# Fitting a nanobody to the helices of a DUF479 protein

A tyrosine on one of the target's helices lay in the midst of the starting nanobody's CDR2 side chains, offering a broad aromatic ring to lean against. The target was a DUF479 domain-containing protein from Chloroflexota, possibly just one domain of it, and the binder was a 117-residue VHH.

Target sequence: MNWLAHLFLSDDDIEHRIGNIIADWVKGEARAQFSPGIQRGFASHRLIDLYTDAHPVVARSKARIESPFRRYAAILVDVFYDHFLAVDWEHYCKTPLREWTASVYAQLAAHGHRLPEQARAGLQRMADDDWLGSYATLDGIEATLRRMSRRLSRPNHLGEAAPQLTAHYAELRADFHDFFPELQAYARAVRTARSEFIMAVIP

Starting binder: QVQLAESGGGLVQPGGSLRLSCSASGGIDGFDLVGWYRQAPGKQRELVASIYLGRMDFTNYADSVKGRFTISRDNVEKRVYLEMNNLKPEDTAVYYCNAGRDETEYWGQGTQVTVSS

Computed backbone of the complex, before any changes:
Amino acid sequence: MNWLAHLFLSDDDIEHRIGNIIADWVKGEARAQFSPGIQRGFASHRLIDLYTDAHPVVARSKARIESPFRRYAAILVDVFYDHFLAVDWEHYCKTPLREWTASVYAQLAAHGHRLPEQARAGLQRMADDDWLGSYATLDGIEATLRRMSRRLSRPNHLGEAAPQLTAHYAELRADFHDFFPELQAYARAVRTARSEFIMAVIP
Amino acid sequence: QVQLAESGGGLVQPGGSLRLSCSASGGIDGFDLVGWYRQAPGKQRELVASIYLGRMDFTNYADSVKGRFTISRDNVEKRVYLEMNNLKPEDTAVYYCNAGRDETEYWGQGTQVTVSS
């Protein structure tokens, strides 16, 4: 899953949310210096991604991606699922997406001193341009894929893959709604489990 | 009150196999996360394997047991099993079942596993 889903599947406990969102910038042994609450967020991020990668519905969505984009299928499905979460937001949350994202941006800004410098800068750009809200539009998805393409170390075509969303739109949207309630149940089980379960699963 | 019961421990030679079983008085399917933990003398308790009991079961393993141990559920008997193959002396410990839902969890009494020639 991508940033909108990870933020939504975290509870409103600030440390758990921080860990869940900064997992992309903080890797390996660097995680040990963070508080237990933030480390639970790292664990939730990893477990959500492992569950997603193992799910047969997600495998079905990945199989819809066509050449030459098949090597990016995992990345594409993660981004496309955040699009459907944003577009169909009212199925999953009573708070309008715009109000919800504004509250998340304010929460992260208020705790910016706790974030690594690279993560703070990245999350500030996300907030300034409302990347999470932009996931509801095809232009926002295209922009997201272009940003991800620039971060890859090798020449790639990831930034040109947005047409894969429109080519399989109805099927991918149905797949998302088949999958996401099961992910919500798993994420809640992980979030409410005793820390012994969470910490021990993430070696 | 839920009662967890482990069984299947014992003495086995290196390279041998054992199957541990965990049951709950109301059935193990009343929980969403079930785990096997172990504690060797003088060591901290560690997670060995876990299973999420959802529409799709989802398992995780400690690196030290991957490929040798399998956690599974039996929907008919309402039990969770830990199949332990290619046992090593370092697997010697008391093995505990843990089962939880939401913020509630229960521990079993433990079963001894001893791997010795």

Every structure and binding outcome here came from computation, not measurement. Residues are numbered sequentially along each chain, not by an antibody scheme.

That tyrosine, the target's Y51, met the binder's Y52, M56 and F58. Nearby, binder R55 formed a salt bridge with target E182. The binder's framework covered the target's E196, F197 and A200, while its CDR3 reached T192 and R194 in the target. Each mutant was built on the current lead, initially this starting design, and compared with it.

## 1. D32V and D102H

With D32V and D102H, the binder's predicted affinity fell. In CDR1, position 32 only grazed the target's A189, whether as aspartate or valine. In CDR3, D102 had made a backbone hydrogen bond to the target's T192, whereas histidine found no lasting contact. That loss may have mattered, but the edits were not tested separately. Neither was kept.

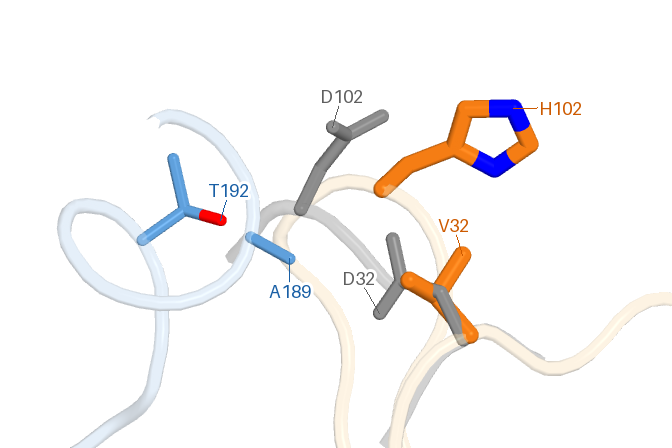
D32V and D102H near target A189 and T192, with old side chains in gray, new ones in orange and target residues in blue. Dashes in these pictures mark polar contacts in a single prediction; the text counts only contacts that most of the models share.

## 2. M56F

M56F was an upgrade to predicted binding. The CDR2 methionine had rested against the target's Y51 and H55. Phenylalanine kept those neighbors and also reached A54 and P56. A flat, rigid ring probably covered this patch better than a slender, flexible chain, since aromatic faces sit well against other rings, proline included. This mutant became the current lead.

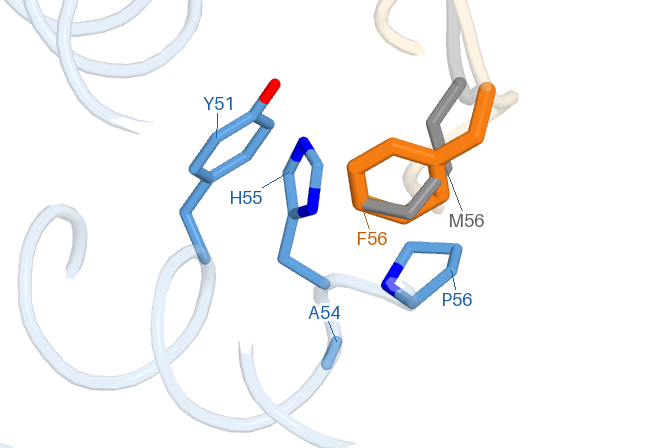
M56F beside target Y51, A54, H55 and P56.

## 3. R55V

In the model, R55V appeared to leave the binder worse at binding. Valine still touched the target's E182 but could not reproduce arginine's salt bridge. A bond from binder Y52 to the backbone of target Y186, absent in the current lead, returned without rescuing the result. A purely nonpolar group was probably a poor neighbor for a carboxylate, so R55 stayed.

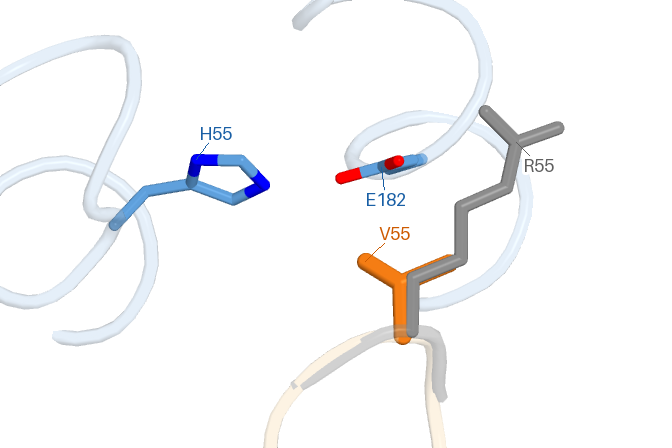
R55V with target H55 and E182.

## 4. F56I and E105R

Together, F56I and E105R amounted to a neutral change in predicted binding. Of the target patch under the phenylalanine, isoleucine retained only P56. In CDR3, arginine gave up the salt bridge to target R194 and lay against A193, while binder R45 lost its bridge to target E196.

New contacts, from binder D32 to target A189 and binder E103 to target T192, may have compensated. The current lead was unchanged.

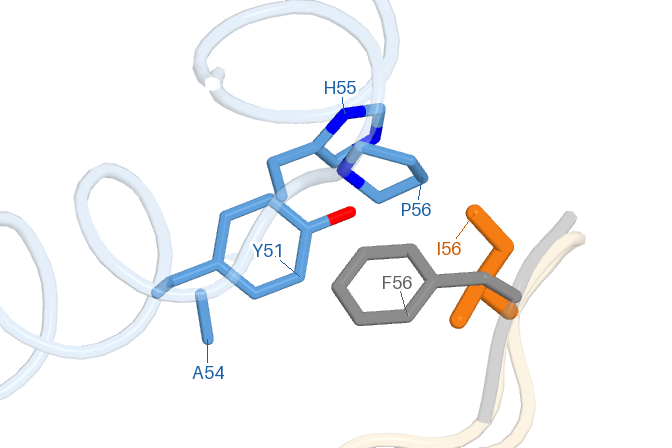
F56I with target Y51, A54, H55 and P56.

## 5. F56T

Computed binding deteriorated against the current lead with F56T. Where the ring had sat firmly on the target's Y51, A54, H55 and P56, threonine merely brushed Y51, H55, P56 and E182. Binder Y52 regained its bond to the target backbone, but threonine seemed too small and polar to cover the patch. F56 stayed.

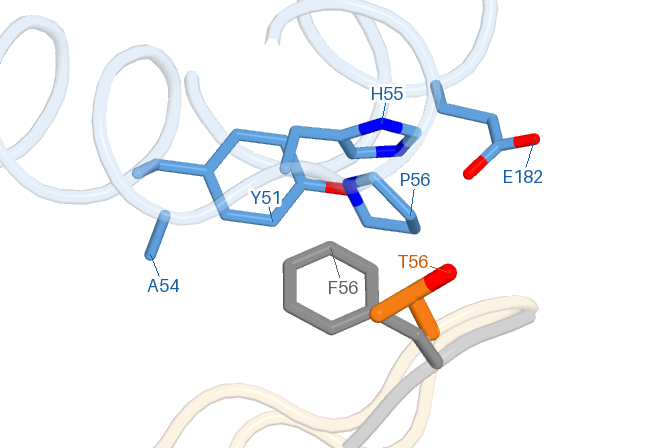
F56T among target Y51, A54, H55, P56 and E182.

## 6. R55K and G100Q

After R55K and G100Q, predicted binding improved. Lysine remained against the target's E182, though without the salt bridge. In CDR3, glycine had made no stable contact, whereas glutamine lay along target R194 and hydrogen-bonded to its backbone. Binder Y52 also recovered its bond to target Y186, and binder E103 met target T192.

Adding a polar side chain where there had been none was a plausible source of the gain, although neither edit was isolated. Both entered the current lead.

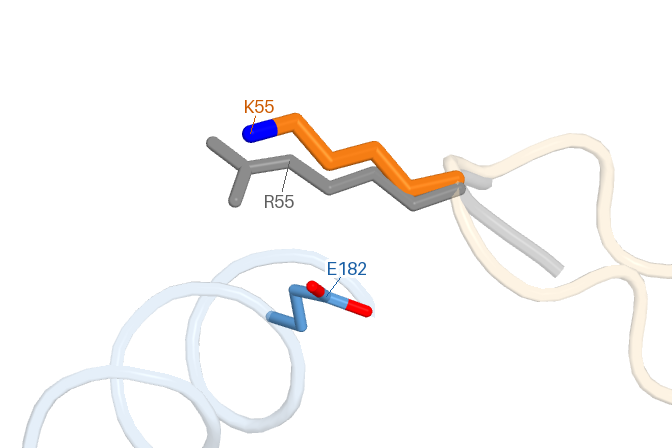
R55K next to target E182.

## 7. K55E and F56D

Carrying K55E and F56D, the binder saw its predicted affinity fall sharply. Glutamate still touched the target's E182, and aspartate brought another negative charge close to it while keeping only P56 of the ring's former partners. Binder L33 and D102 lost their contacts with target F197 and T192, respectively. Charge repulsion and lost nonpolar coverage probably compounded each other, and the pair was dropped.

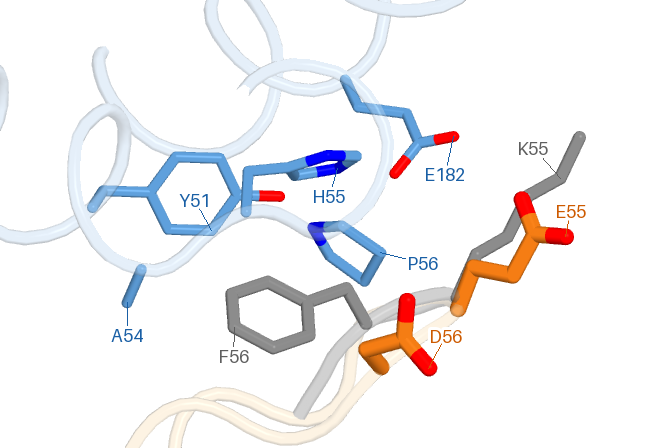
K55E and F56D around target Y51, A54, H55, P56 and E182.

## 8. L33R and Y52F

L33R with Y52F was a downgrade to modelled binding. Arginine in CDR1 still touched the target's F197, but placed a charge where leucine had offered plain hydrocarbon. At binder position 52, removing the hydroxyl went with losing the bond to target Y186's backbone, and the ring traded Y51 for A185 while keeping Y186 and A189.

A new backbone bond from binder F56 to target E182 did not make up the difference. Either edit could have been responsible, and neither was kept.

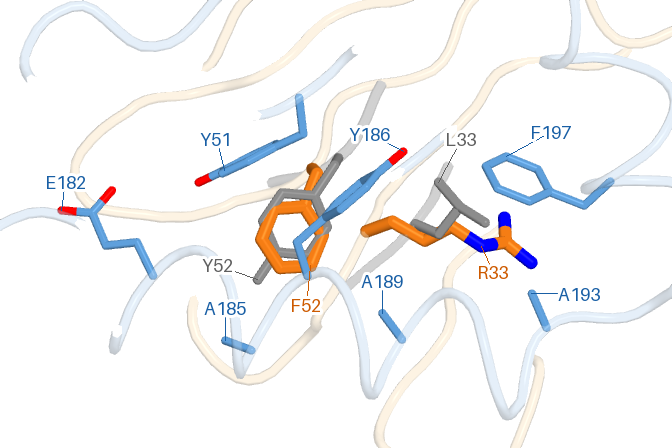
L33R and Y52F near target Y51, Y186, A189 and F197.

## 9. Y52K and D102S

Y52K and D102S appeared to leave the binder far worse at binding in the model. No reliable docked arrangement emerged, so the new contacts were unknown. The binder's tyrosine had nestled against target Y51, Y186 and A189, a largely nonpolar setting likely to disfavor lysine's charge. D102 had bonded to target T192, and its share of the loss could not be separated. The current lead stood.

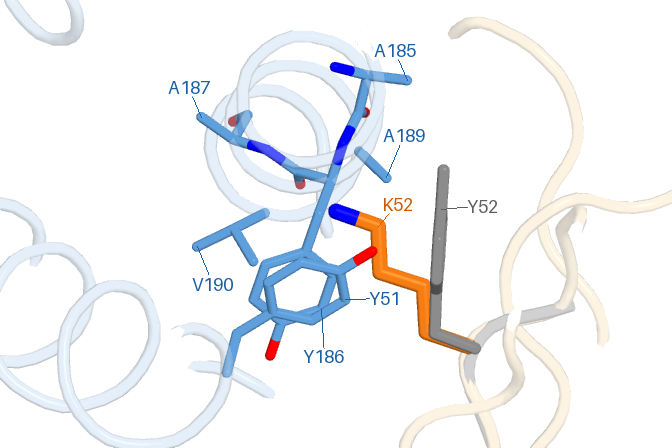
Y52K laid onto the earlier design's pose, near target Y51, Y186 and A189.

## 10. Y52Q and F56Q

The prediction for Y52Q with F56Q was a large setback. Again, the binder could not be placed with confidence. Both rings had leaned on the target's Y51, with position 52 extending toward Y186 and position 56 toward P56. Glutamines would offer polar amides in place of broad aromatic faces, plausibly undermining CDR2's grip. Both rings were retained.

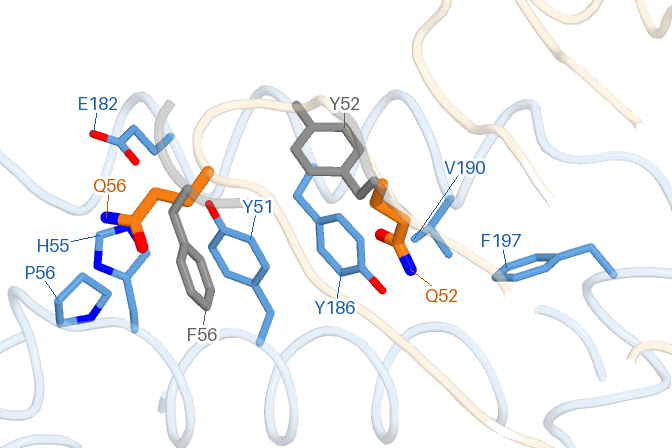
Y52Q and F56Q laid onto the earlier design's pose, near target Y51, H55, P56 and Y186.

## 11. S50D

Predicted binding deteriorated steeply with S50D. The small CDR2 serine had sat against the target's F197. Aspartate instead formed a salt bridge with target R194, and the whole pose shifted. Binder L33 and L47 left F197, binder R45 and W107 moved onto it, and R45 lost its bridge to target E196.

A carboxylate apparently did not suit the spot beside that ring, and a new salt bridge was poor compensation for the rearrangement. S50 stayed.

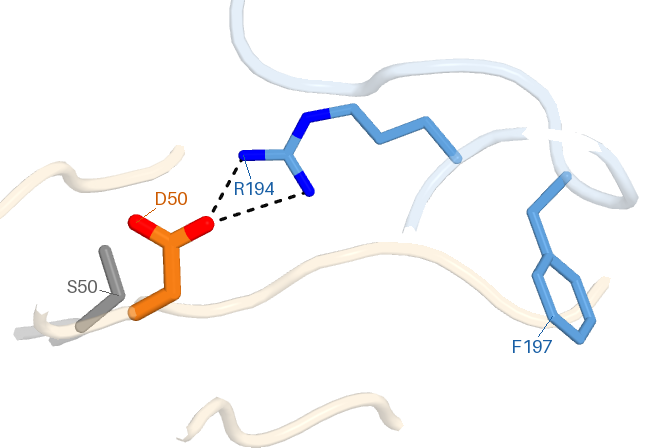
S50D with target R194 and F197.

## 12. K55S

After K55S, computed binding remained comparable. Lysine had rested against the target's E182, and serine hydrogen-bonded to it instead, while binder D102 lost its bond to target T192. Position 55 therefore seemed not to need a positive charge, since a hydroxyl could also partner the carboxylate. With no clear gain, the current lead kept K55.

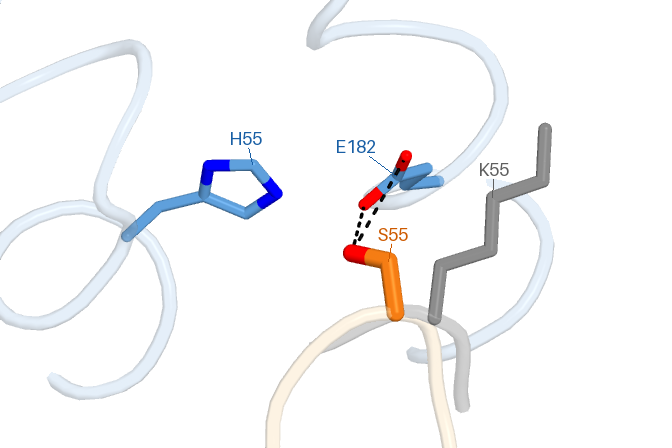
K55S near target H55 and E182.

## 13. Q100E

With Q100E, the binder's predicted affinity held steady. Like glutamine, the similarly shaped glutamate lay against target R194 and bonded to its backbone. The added charge produced no salt bridge, and binder D102's bond to target T192 disappeared. Reach and hydrogen bonding seemed to count for more than charge here. Q100 remained.

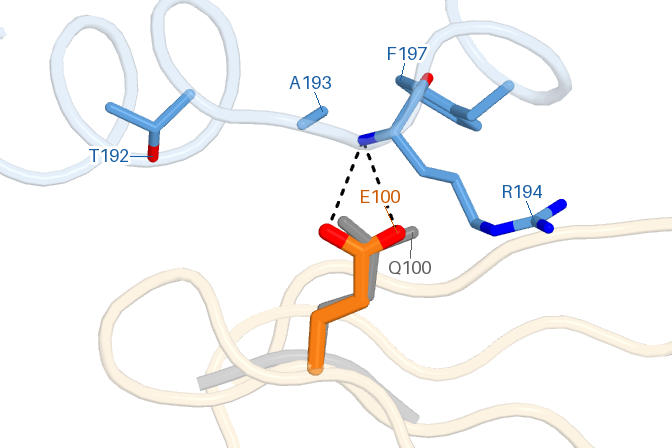
Q100E beside target T192, A193, R194 and F197.

## 14. S50Y and Y52V

S50Y with Y52V was a major downgrade to predicted binding. Tyrosine at 50 touched target F197, as serine had, gaining no new partner for its bulk. Valine at 52 kept contact with target Y186 but lost the backbone bond, along with Y51 and A189. The shrunken coverage offered one explanation, though crowding at 50 could also have contributed. Both edits were discarded.

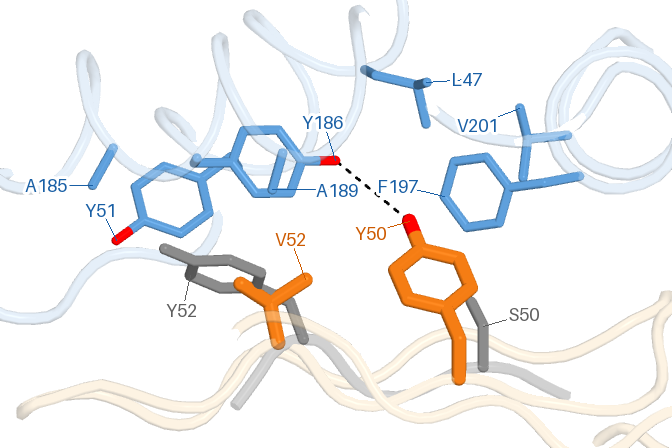
S50Y and Y52V near target Y51, Y186, A189 and F197.

## 15. F56R and F58L

In the model, F56R and F58L left the binder much worse at binding. Arginine kept the target's H55 and P56 and bridged to E182, but let go of Y51 and A54. Binder F58 had reached target L50, Y51, A54 and Y186, whereas leucine touched only Y51.

Gains elsewhere included a salt bridge from binder E103 to target R191, though D102's bond was lost. New charge pairs apparently could not replace the nonpolar contact, and the current lead stood.

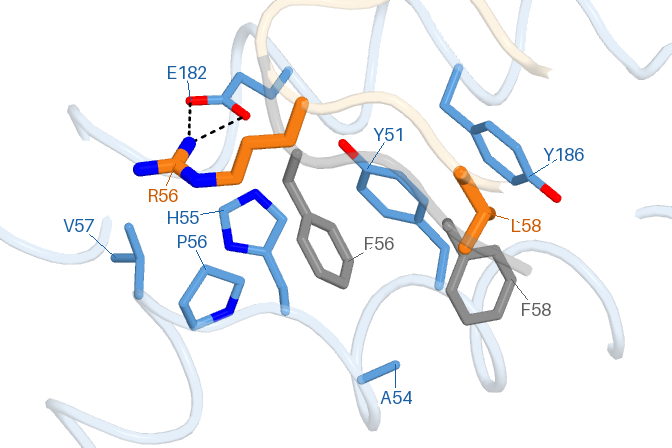
F56R and F58L around target Y51, A54, H55, P56, E182 and Y186.

## 16. F58Y and E105L

F58Y with E105L came out as a large predicted setback. Tyrosine kept phenylalanine's target partners, L50, Y51, A54 and Y186. Leucine stayed against target R194 without the salt bridge, and binder L33, Y37 and Q100 picked up contacts.

The contacts did not explain so large a drop, especially as mutant 4 had tolerated losing that bridge. A poorly accommodated hydroxyl at 58 was one possibility. Neither edit was kept.

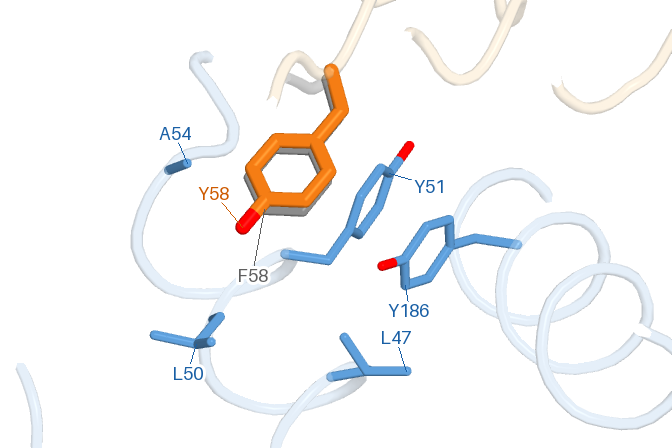
F58Y among target L47, L50, Y51, A54 and Y186.

## 17. F58M and E105D

Modelled binding improved over the current lead with F58M and E105D. Methionine preserved the contacts with target L50, Y51, A54 and Y186, while the shorter aspartate kept the bridge to R194 without lying against it. Binder N60 reached target F197 as L33 left it, and the hydrogen bonds from binder Y52 and D102 disappeared.

Flexible methionine may have fitted its nonpolar surroundings more comfortably, but the contacts did not settle which edit helped. Both were carried forward.

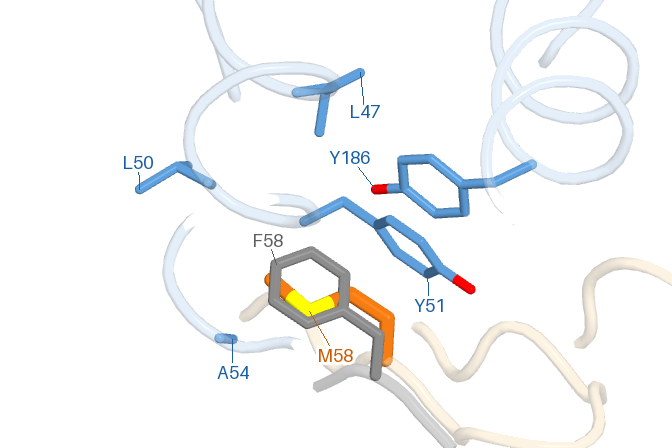
F58M among target L47, L50, Y51, A54 and Y186.

## What this target wants

The best design was mutant 17, which carried R55K, M56F, F58M, G100Q and E105D. It was predicted to bind far better than the start, with a confidently modelled interface.

Final binder: QVQLAESGGGLVQPGGSLRLSCSASGGIDGFDLVGWYRQAPGKQRELVASIYLGKFDMTNYADSVKGRFTISRDNVEKRVYLEMNNLKPEDTAVYYCNAQRDETDYWGQGTQVTVSS

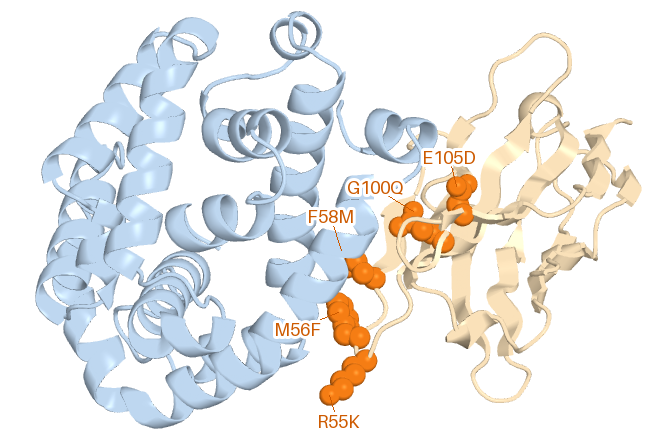
The final complex, with the target in pale blue, the binder in pale orange and side chains that differ from the start as orange spheres.

Above all, the predictions favored nonpolar coverage around the target's Y51 and Y186. That meant tyrosine at binder position 52, phenylalanine at 56, and a side chain with good reach at 58, either methionine or phenylalanine. Every mutant replacing Y52 fared worse, although each carried a second edit. Small, neutral S50 suited the target's F197, alongside the framework's L47 and N60.

Around this core, the predictions favored polar partners. Lysine or serine at binder position 55 suited target E182. Glutamine or glutamate at 100 could bond to the target backbone, with Q100 finally reaching A189. In the best design, binder D105, E103 and R45 paired with target R194, R191 and E196, respectively.

The changes to avoid, by these predictions, were acids near target E182 or at binder position 50, valine at 55, and polar or charged replacements for the CDR2 rings. New salt bridges did not rescue mutants that gave up the nonpolar fit.